# Nanobody variants against a bacterial isochorismatase-like domain-containing protein

Target sequence: MTPANAAIVLVDHQPGVLAMASSLPAKTITTNTAVLAKLGEELGIPLVITSTRENLDFLGTNFVEIQKAAPKAYASRIKRAGTLNAFDDKAFVSAVKNTGRPNLIMAGLITDVCLFHSVSSAIKAGYKVYVVADASGSTTTLADAVTYDRMRDMGAIITTTFGVLFELYPNLAIPAGQKAEGIASGAFAQ

Starting nanobody, numbered sequentially rather than by an antibody scheme: QVQLVESGGGLVQAGGSLRLSCAASGSTDSLVVMGWYRQAPGKQRELVAAIFTHGKTLYADSVKGRFTISRGNAKNTVYLQMNSLSVEDTAVYYCAAIELEIDLRRHHMIFTIYWGQGTQVTVSS

Structure prediction before any mutation:
């Protein structure tokens, strides 16, 4: 995948959903999700953000790290009323289609529920899916491991935040690569 | 289906402490969150603190560092330790329990919130 043929899709990164995702430290998930959001907002990769059940205050809206990293994409987020599978929401499907991109970089919460079903539907719809495991999480590490195996069997590529960043920007000597490196260095300082 | 009984409210001087408790009974197997909300006169109800079944906690910014939510030895009991209270903390405090159901026919997550009757906390100067 390249910066010209990929879009980023973030599913349900909300404080209450994150609190249920104990398979990774919360700071790992929020830091890495902010990196992905910055790639979209600062480097121009199409970014689709979605949330579920924002009317439930214990869930909240997308956590502050996303709001700060990608304020425009956050303002345009797809607020779902309760569909598990984001691809069952017409506005979400349209937003992803409108990117015009055949490769989707996907992360979400929780891994074996909303993320899994959204990844499954994306593959079925003909997208090439890259799943960012260290920007995702579930209730247990077993749930993550089993779910990533299932996603891999369906044809998804399981990767990491820095794996995505340096696949998109492998030449650090040019301005885009230097900007990507700056985003990565900021995350290490966290 | 789920009944909640709060206790521990009352009158306290500013700077003081109170501990609220809430016990859940009934069909509690699907509860994913228990927590505390508060409503001051003329204000909307707001989340104060929540604890998830695996132990993670959430706090409102206004109470962070002063309030602690914890789970008792009986898994369906939660406590809210409130320290350094101020008059701004005066409110009716409601215990809440949140049940998650996945509706496979509609492909939806259904959250049901059960409420206690509320307990008054009054902080005097």
């Amino acid at each position: 995948m390249t910066p010209a043929n990929a879009a980023i899709v973030l599913v349900d990164h909300q404080p209450g959903v994150l609190a249920m995702a104990s398979s990774l430290p919360a700071k790992t998930i929020t830091t890495n999700t902010a990196v992905l959001a910055k790639l979209g907002e600062e480097l121009g990769i199409p970014l689709v953000i979605t949330s579920t059940r924002e009317n439930l205050d214990f869930l909240g809206t997308n956590f502050v790290e996303i709001q700060k990293a990608a304020p425009k994409a956050y303002a345009s987020r797809i607020k779902r009323a309760g569909t598990l599978n984001a691809f069952d929401d017409k506005a979400f499907v349209s937003a992803v289609k409108n990117t015009g991109r055949p490769n989707l970089i996907m992360a979400g919460l929780i891994t074996d529920v909303c993320l899994f079903h959204s990844v499954s539907s994306a593959i079925k719809a003909g997208y090439k899916v890259y799943v960012v495991a260290d920007a995702s999480g579930s209730t247990t590490t077993l749930a993550d491991a089993v779910t990533y195996d299932r996603m891999r069997d369906m044809g998804a590529i399981i990767t990491t935040t820095f794996g995505v960043l340096f696949e998109l920007y492998p030449n650090l000597a040019i301005p885009a690569g230097q900007k990507a490196e700056g985003i990565a260095s900021g995350a290490f300082a966290q | 289906q789920v009944q909640l009984v709060e206790s521990g409210g009352g009158l306290v001087q500013a700077g003081g402490s109170l501990r609220l408790s809430c016990a859940a009974s009934g069909s509690t197997d699907s509860l994913v969150v228990m927590g505390w909300y508060r409503q001051a006169p003329g204000k909307q109800r707001e989340l104060v603190a929540a604890i998830f079944t695996h132990g993670k906690t959430l706090y409102a910014d206004s109470v962070k560092g002063r309030f602690t939510i914890s789970r008792g030895n009986a898994k369906n009991t939660v406590y809210l330790q409130m320290n350094s209270l101020s008059v701004e903390d005066t409110a009716v405090y409601y215990c809440a329990a949140i049940e998650l159901e996945i509706d496979l026919r509609r492909h939806h997550m259904i959250f049901t919130i059960y409420w206690g009757q509320g307990t008054q906390v009054t902080v005097s100067s």

All structures and effects on binding were computed, and none was tested experimentally.

## Step 1: M109V

Valine replaced the binder's CDR3 residue Met109, which lay against target Leu84 and made backbone hydrogen bonds to Arg53 and Gly82. The substitution was predicted to be tolerated, and the starting design remained the incumbent. Val109 lost the Gly82 bond, while binder His107 gained one to target Asp88. A smaller hydrophobe apparently sufficed beside Leu84.

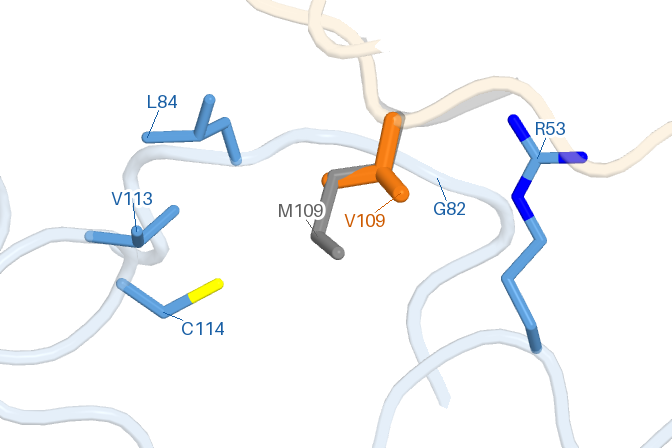
M109V beside target Arg53, Gly82 and Leu84, with the old side chain gray, the new one orange and target residues blue. Dashes in these pictures mark polar contacts in a single prediction; a bond that most other predictions lack is treated as absent in the text.

## Step 2: H54E/F111I

His54 in CDR2 touched target Ser22, and Phe111 in CDR3 rested on the target's Leu56, Phe58 and Leu59. The calculation disfavored replacing them together. No reliable pose emerged, so contacts could not show which substitution was responsible.

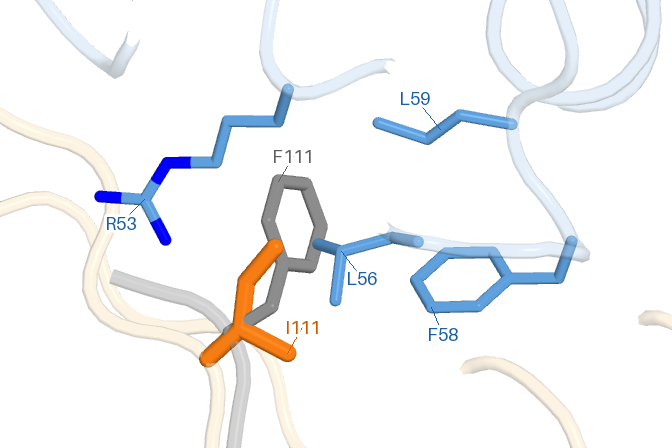
F111I with target Leu56, Phe58 and Leu59.

## Step 3: F52V

Phe52 in CDR2 covered Gly16, Ala19 and Met20 on a target helix. With valine there, the modelled interaction got weaker. The binder's placement was uncertain, but a short, branched side chain probably could not cover the surface that glycine and alanine leave open.

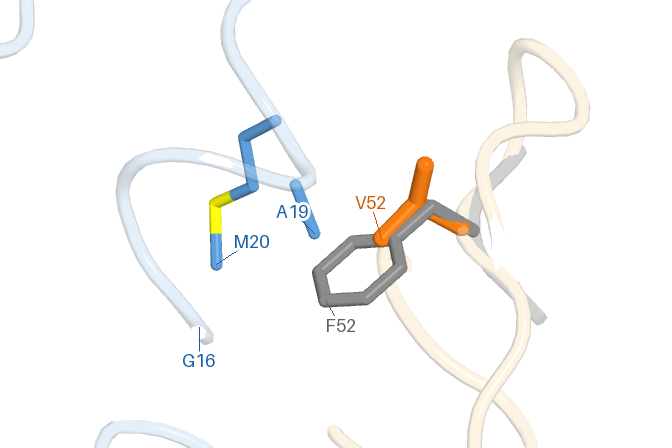
F52V with target Gly16, Ala19 and Met20.

## Step 4: K56R

Lys56 in CDR2 touched target Ala19 and Ser22 and hydrogen-bonded to the Ala21 backbone. Arginine was predicted to be advantageous and entered the incumbent. Arg56 kept the Ala19 contact and bonded to the target backbone at Leu18, Ala21 and Leu24. Its guanidinium group likely suited the carbonyls exposed where the helix gives way to a loop.

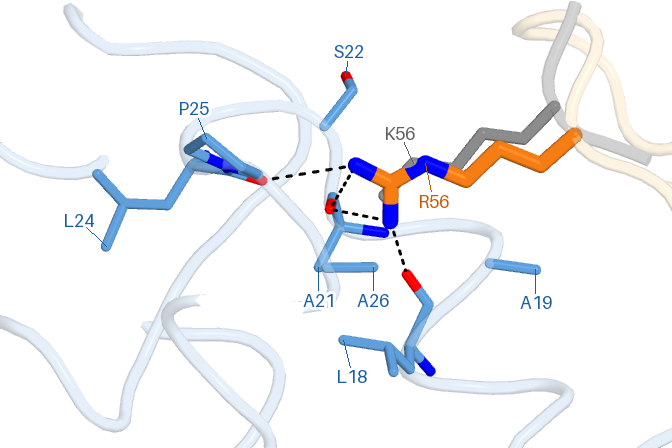
K56R with target Leu18, Ala19, Ala21 and Leu24.

## Step 5: H54F/R56Y

Phenylalanine replaced binder His54, then touching target Ser22 and Thr139, and tyrosine replaced the backbone-binding Arg56. This variant was inferior by the score. Phe54 met target Pro15, Leu18, Ala19 and Ala26, while Tyr56 met Pro15 and Phe63 and bonded to the Val64 backbone. These different partners suggested a shifted pose whose packing did not compensate for the lost contacts.

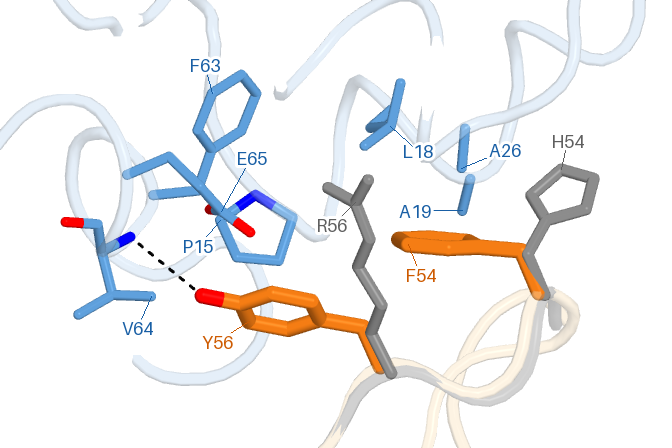
H54F/R56Y near target Pro15, Ala19, Phe63 and Val64, with the old binder superimposed on the new pose.

## Step 6: H107E

His107 in CDR3 paired backbone to backbone with target Leu84 and hydrogen-bonded to Asp88. Glutamate left the modelled interaction essentially unchanged and was not kept. The backbone bond survived, although Glu107 put a like charge near Asp88, suggesting that the histidine's bond to that residue contributed little.

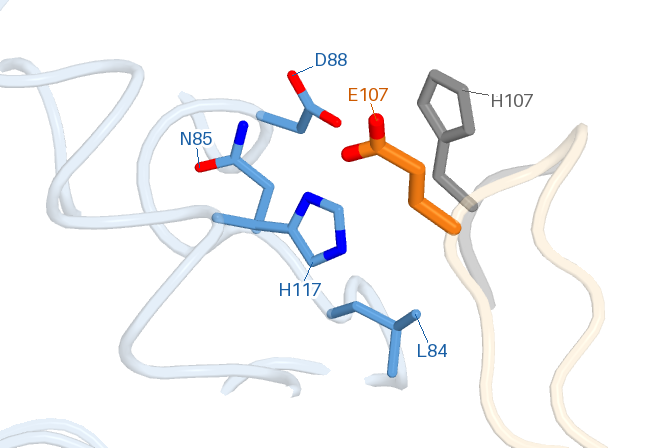
H107E with target Leu84 and Asp88.

## Step 7: F52L/R56K

Both substitutions faced the target helix, where binder Phe52 covered Gly16, Ala19 and Met20 and binder Arg56 bonded to the backbone. The pair was predicted to be severely damaging. No dependable pose was found; reduced packing and fewer hydrogen bonds may both have contributed.

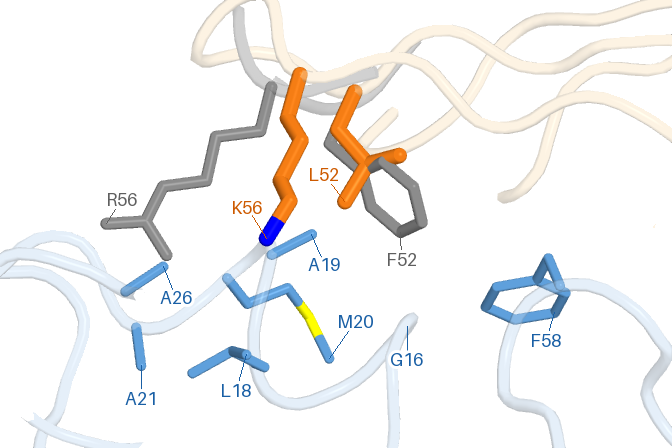
F52L/R56K with target Gly16, Leu18, Ala19, Met20 and Ala21.

## Step 8: F111M

Methionine replaced binder Phe111, which sat against the target's Leu56, Phe58 and Leu59. The modelled interaction got much weaker. The complex could not be placed with confidence, but this hydrophobic loop seemed to need a broad, rigid ring more than a flexible chain.

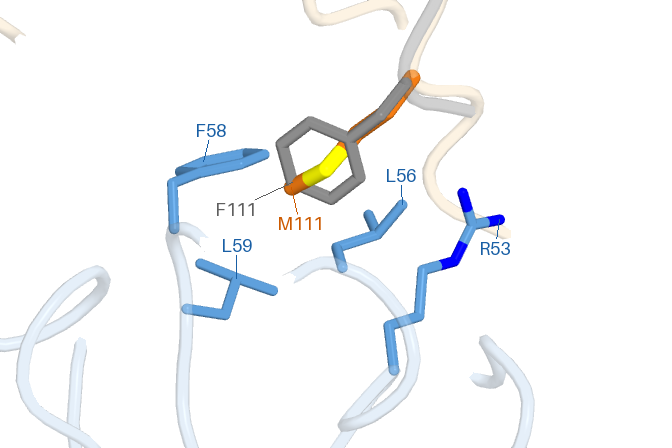
F111M with target Leu56, Phe58 and Leu59.

## Step 9: F52T/L58R

In CDR2, Phe52 lay over target Gly16, Ala19 and Met20, and Leu58 touched target Pro15. The double substitution was disfavored by the calculation. Thr52 no longer reached Gly16, while Arg58 bonded to the backbone of target Asp57 and Phe58. Binder Phe111 lost its contact with Phe58, and packing gained elsewhere apparently did not offset these losses.

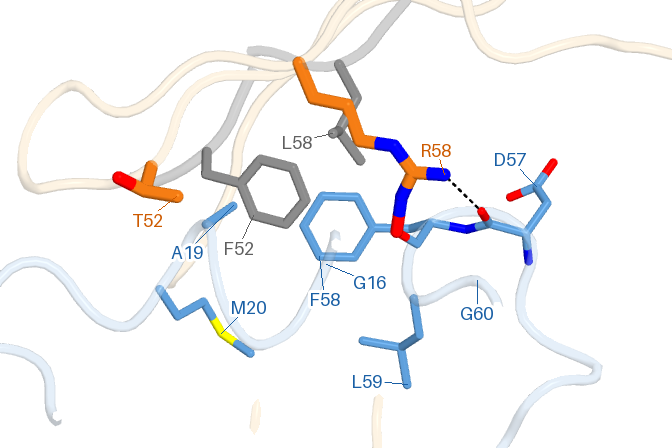
F52T/L58R with target Ala19, Met20, Asp57 and Phe58.

## Step 10: H108Q

His108 in CDR3 leaned on target Gly82 and Thr83. Glutamine was about level by the score, so the incumbent stood. Gln108 only grazed target Gly82 and Leu84, and some CDR1 and CDR2 contacts dropped away. The histidine's packing therefore seemed dispensable.

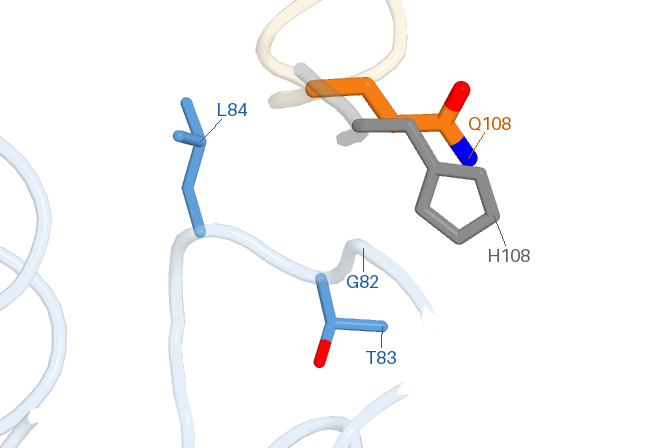
H108Q with target Gly82, Thr83 and Leu84.

## Step 11: F52L/H107Y

This step changed binder Phe52, on the target helix, and binder His107, bonded to target Leu84 and Asp88. The modelled interaction got weaker. Leu52 retained only target Ala19, Tyr107 merely brushed Leu84, and binder His108 left target Gly82 and Thr83. Loosening at either patch could have explained the result.

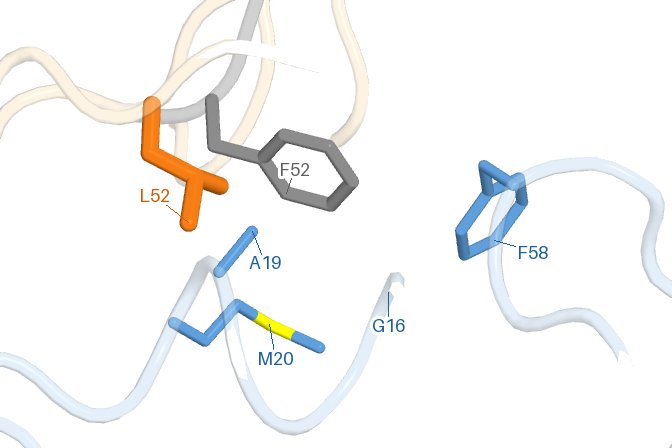
F52L with target Gly16, Ala19 and Met20.

## Step 12: V33F/F52I

Val33 in CDR1, which touched target Phe58, became phenylalanine, while the binder's helix-covering Phe52 became isoleucine. The calculation strongly disfavored the combination, and it gave no trustworthy pose. A ring at position 33 evidently did not stand in for the one at 52, though its own effect was not isolated.

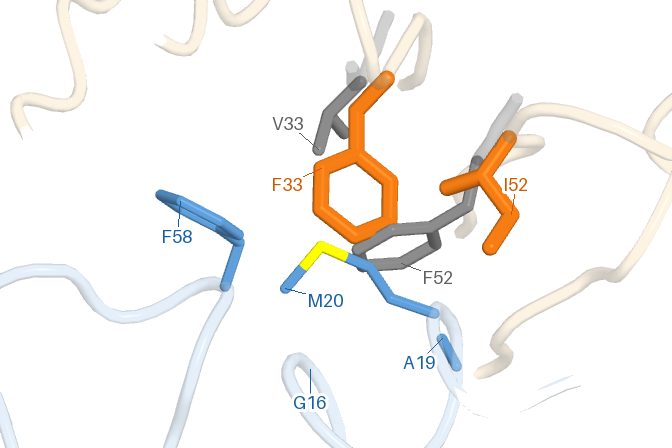
V33F/F52I with target Gly16, Ala19, Met20 and Phe58.

## Step 13: R56V

Valine replaced binder Arg56, which bonded to the target backbone at Leu18, Ala21 and Leu24. The substitution was predicted to be damaging. Val56 touched only target Pro15, and its side chain's inability to donate hydrogen bonds was the likely cause.

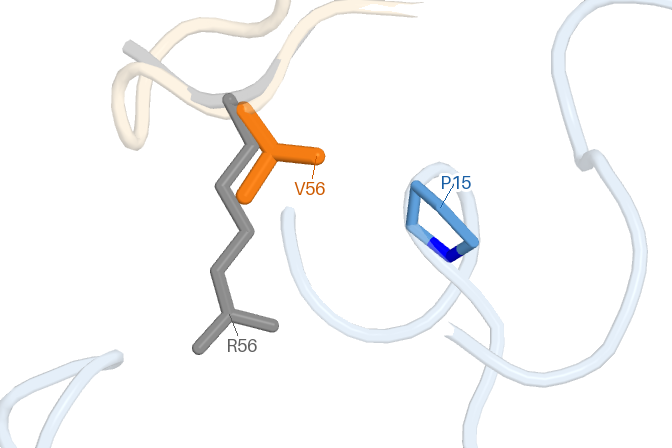
R56V near target Pro15, with the old binder superimposed on the new pose.

## Step 14: H107G/H108L

Both CDR3 histidines were replaced: His107 had bonded to target Leu84 and Asp88, and His108 had rested on Gly82 and Thr83. The variant was superior by the score and became the incumbent. Gly107 preserved the Leu84 backbone bond, while Leu108 made only glancing contacts. The contacts did not explain the gain, although glycine may have eased the loop's conformation.

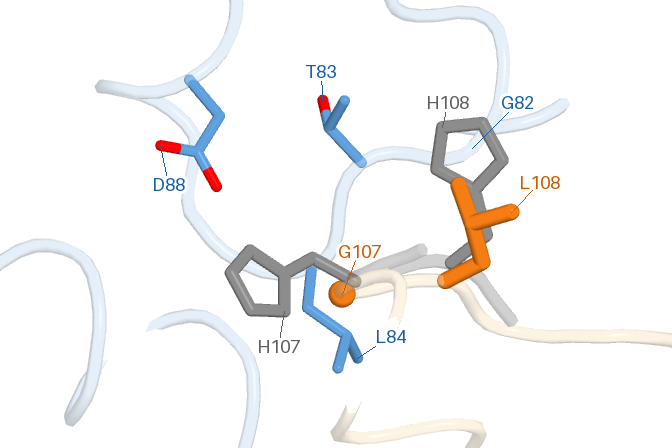
H107G/H108L with target Gly82, Thr83, Leu84 and Asp88.

## Step 15: H54T

Binder His54 touched only target Ser22. With threonine, the modelled interaction got stronger, and the substitution was carried forward. Thr54 kept Ser22, reached target Met20 and hydrogen-bonded to the Ala19 backbone, while binder Ile102 moved from target Leu84 to Val113. A small hydroxyl-bearing side chain probably fitted the helix end more closely.

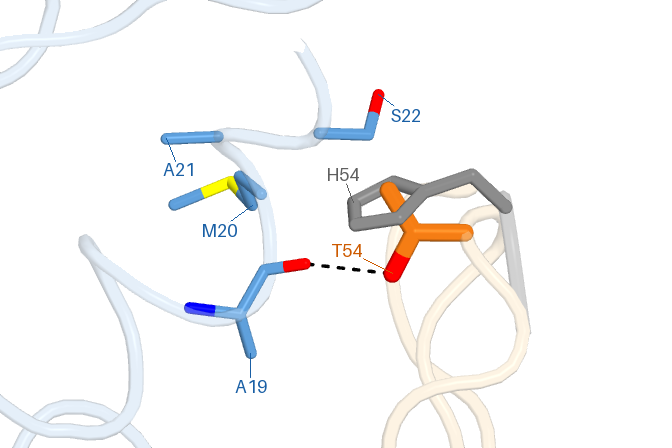
H54T with target Ala19, Met20 and Ser22.

## Step 16: F52L

Binder Phe52, still over target Gly16, Ala19 and Met20, was changed to leucine on its own. The result was far inferior by the score. Leu52 held Ala19 and Met20 but lost Gly16, supporting the inference that a flat ring covered this surface better than an aliphatic side chain.

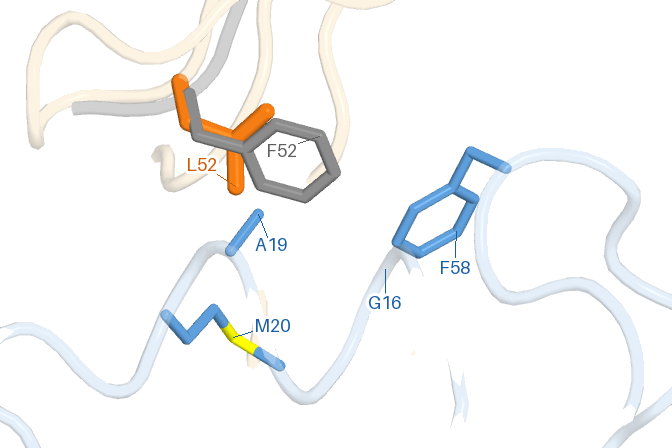
F52L beside target Gly16, Ala19, Met20 and Phe58.

## Step 17: R56I/L104F

Binder Arg56 made its backbone bonds and touched target Ala19 and Ala26, whereas Leu104 in CDR3 only skimmed target Leu84 and His117. The calculation disfavored the two substitutions. Ile56 kept just Ala19, and Phe104 found no consistent partner. Losing the arginine's bonds was a plausible cause, as in step 13, but the effects were not separated.

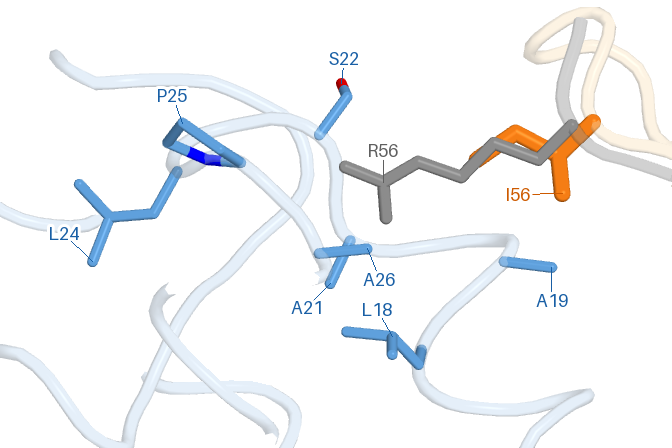
R56I with target Leu18, Ala19, Ala21 and Leu24.

## Step 18: L58Q/M109Y

Binder Leu58 touched target Pro15, and binder Met109 lay against target Leu84 with its backbone bonded to Arg53. Replacing both was predicted to be damaging. Gln58 traded Pro15 for a bond to the backbone of target Phe58. Tyr109 added packing against target Thr52, Val113 and Cys114 and a backbone bond to Gly82. These richer contacts did not account for the decline.

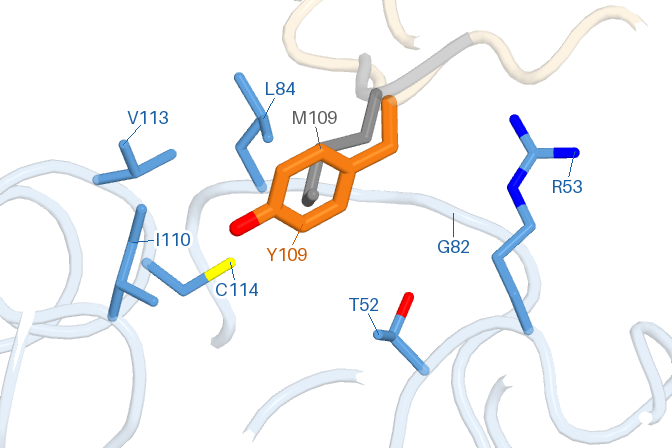
M109Y with target Thr52, Arg53, Leu84, Val113 and Cys114.

## The final design and what the predictions favored

The best design was the incumbent from step 15, carrying H54T/K56R/H107G/H108L. It was far superior to the start by the score, and its interface was predicted with moderate confidence.

Final sequence: QVQLVESGGGLVQAGGSLRLSCAASGSTDSLVVMGWYRQAPGKQRELVAAIFTTGRTLYADSVKGRFTISRGNAKNTVYLQMNSLSVEDTAVYYCAAIELEIDLRRGLMIFTIYWGQGTQVTVSS

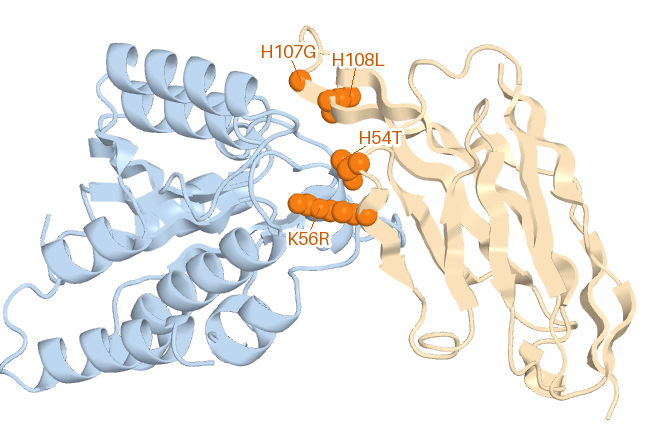
The whole final complex, with the target pale blue, the binder pale orange and side chains differing from the start as orange spheres.

The predictions favored phenylalanine at two binder positions: 52, over the target's Gly16, Ala19 and Met20, and 111, against its Leu56, Phe58 and Leu59. Binder Tyr37, Leu47 and Ile98 also contacted that second patch but were never varied. Around the end of the target helix, the calculation preferred side chains that hydrogen-bonded to the backbone, namely arginine at binder position 56 and threonine at 54.

Near target Leu84 and Arg53, the backbone of binder positions 107 and 109 seemed to matter more than their side chains. Gly107 and Leu108 were favored as a pair, and position 109 accepted methionine or valine. Leu58 was best retained, although it was only replaced alongside other residues. Above all, the predictions argued against non-aromatic residues at 52 or 111 and hydrophobic replacements for Arg56.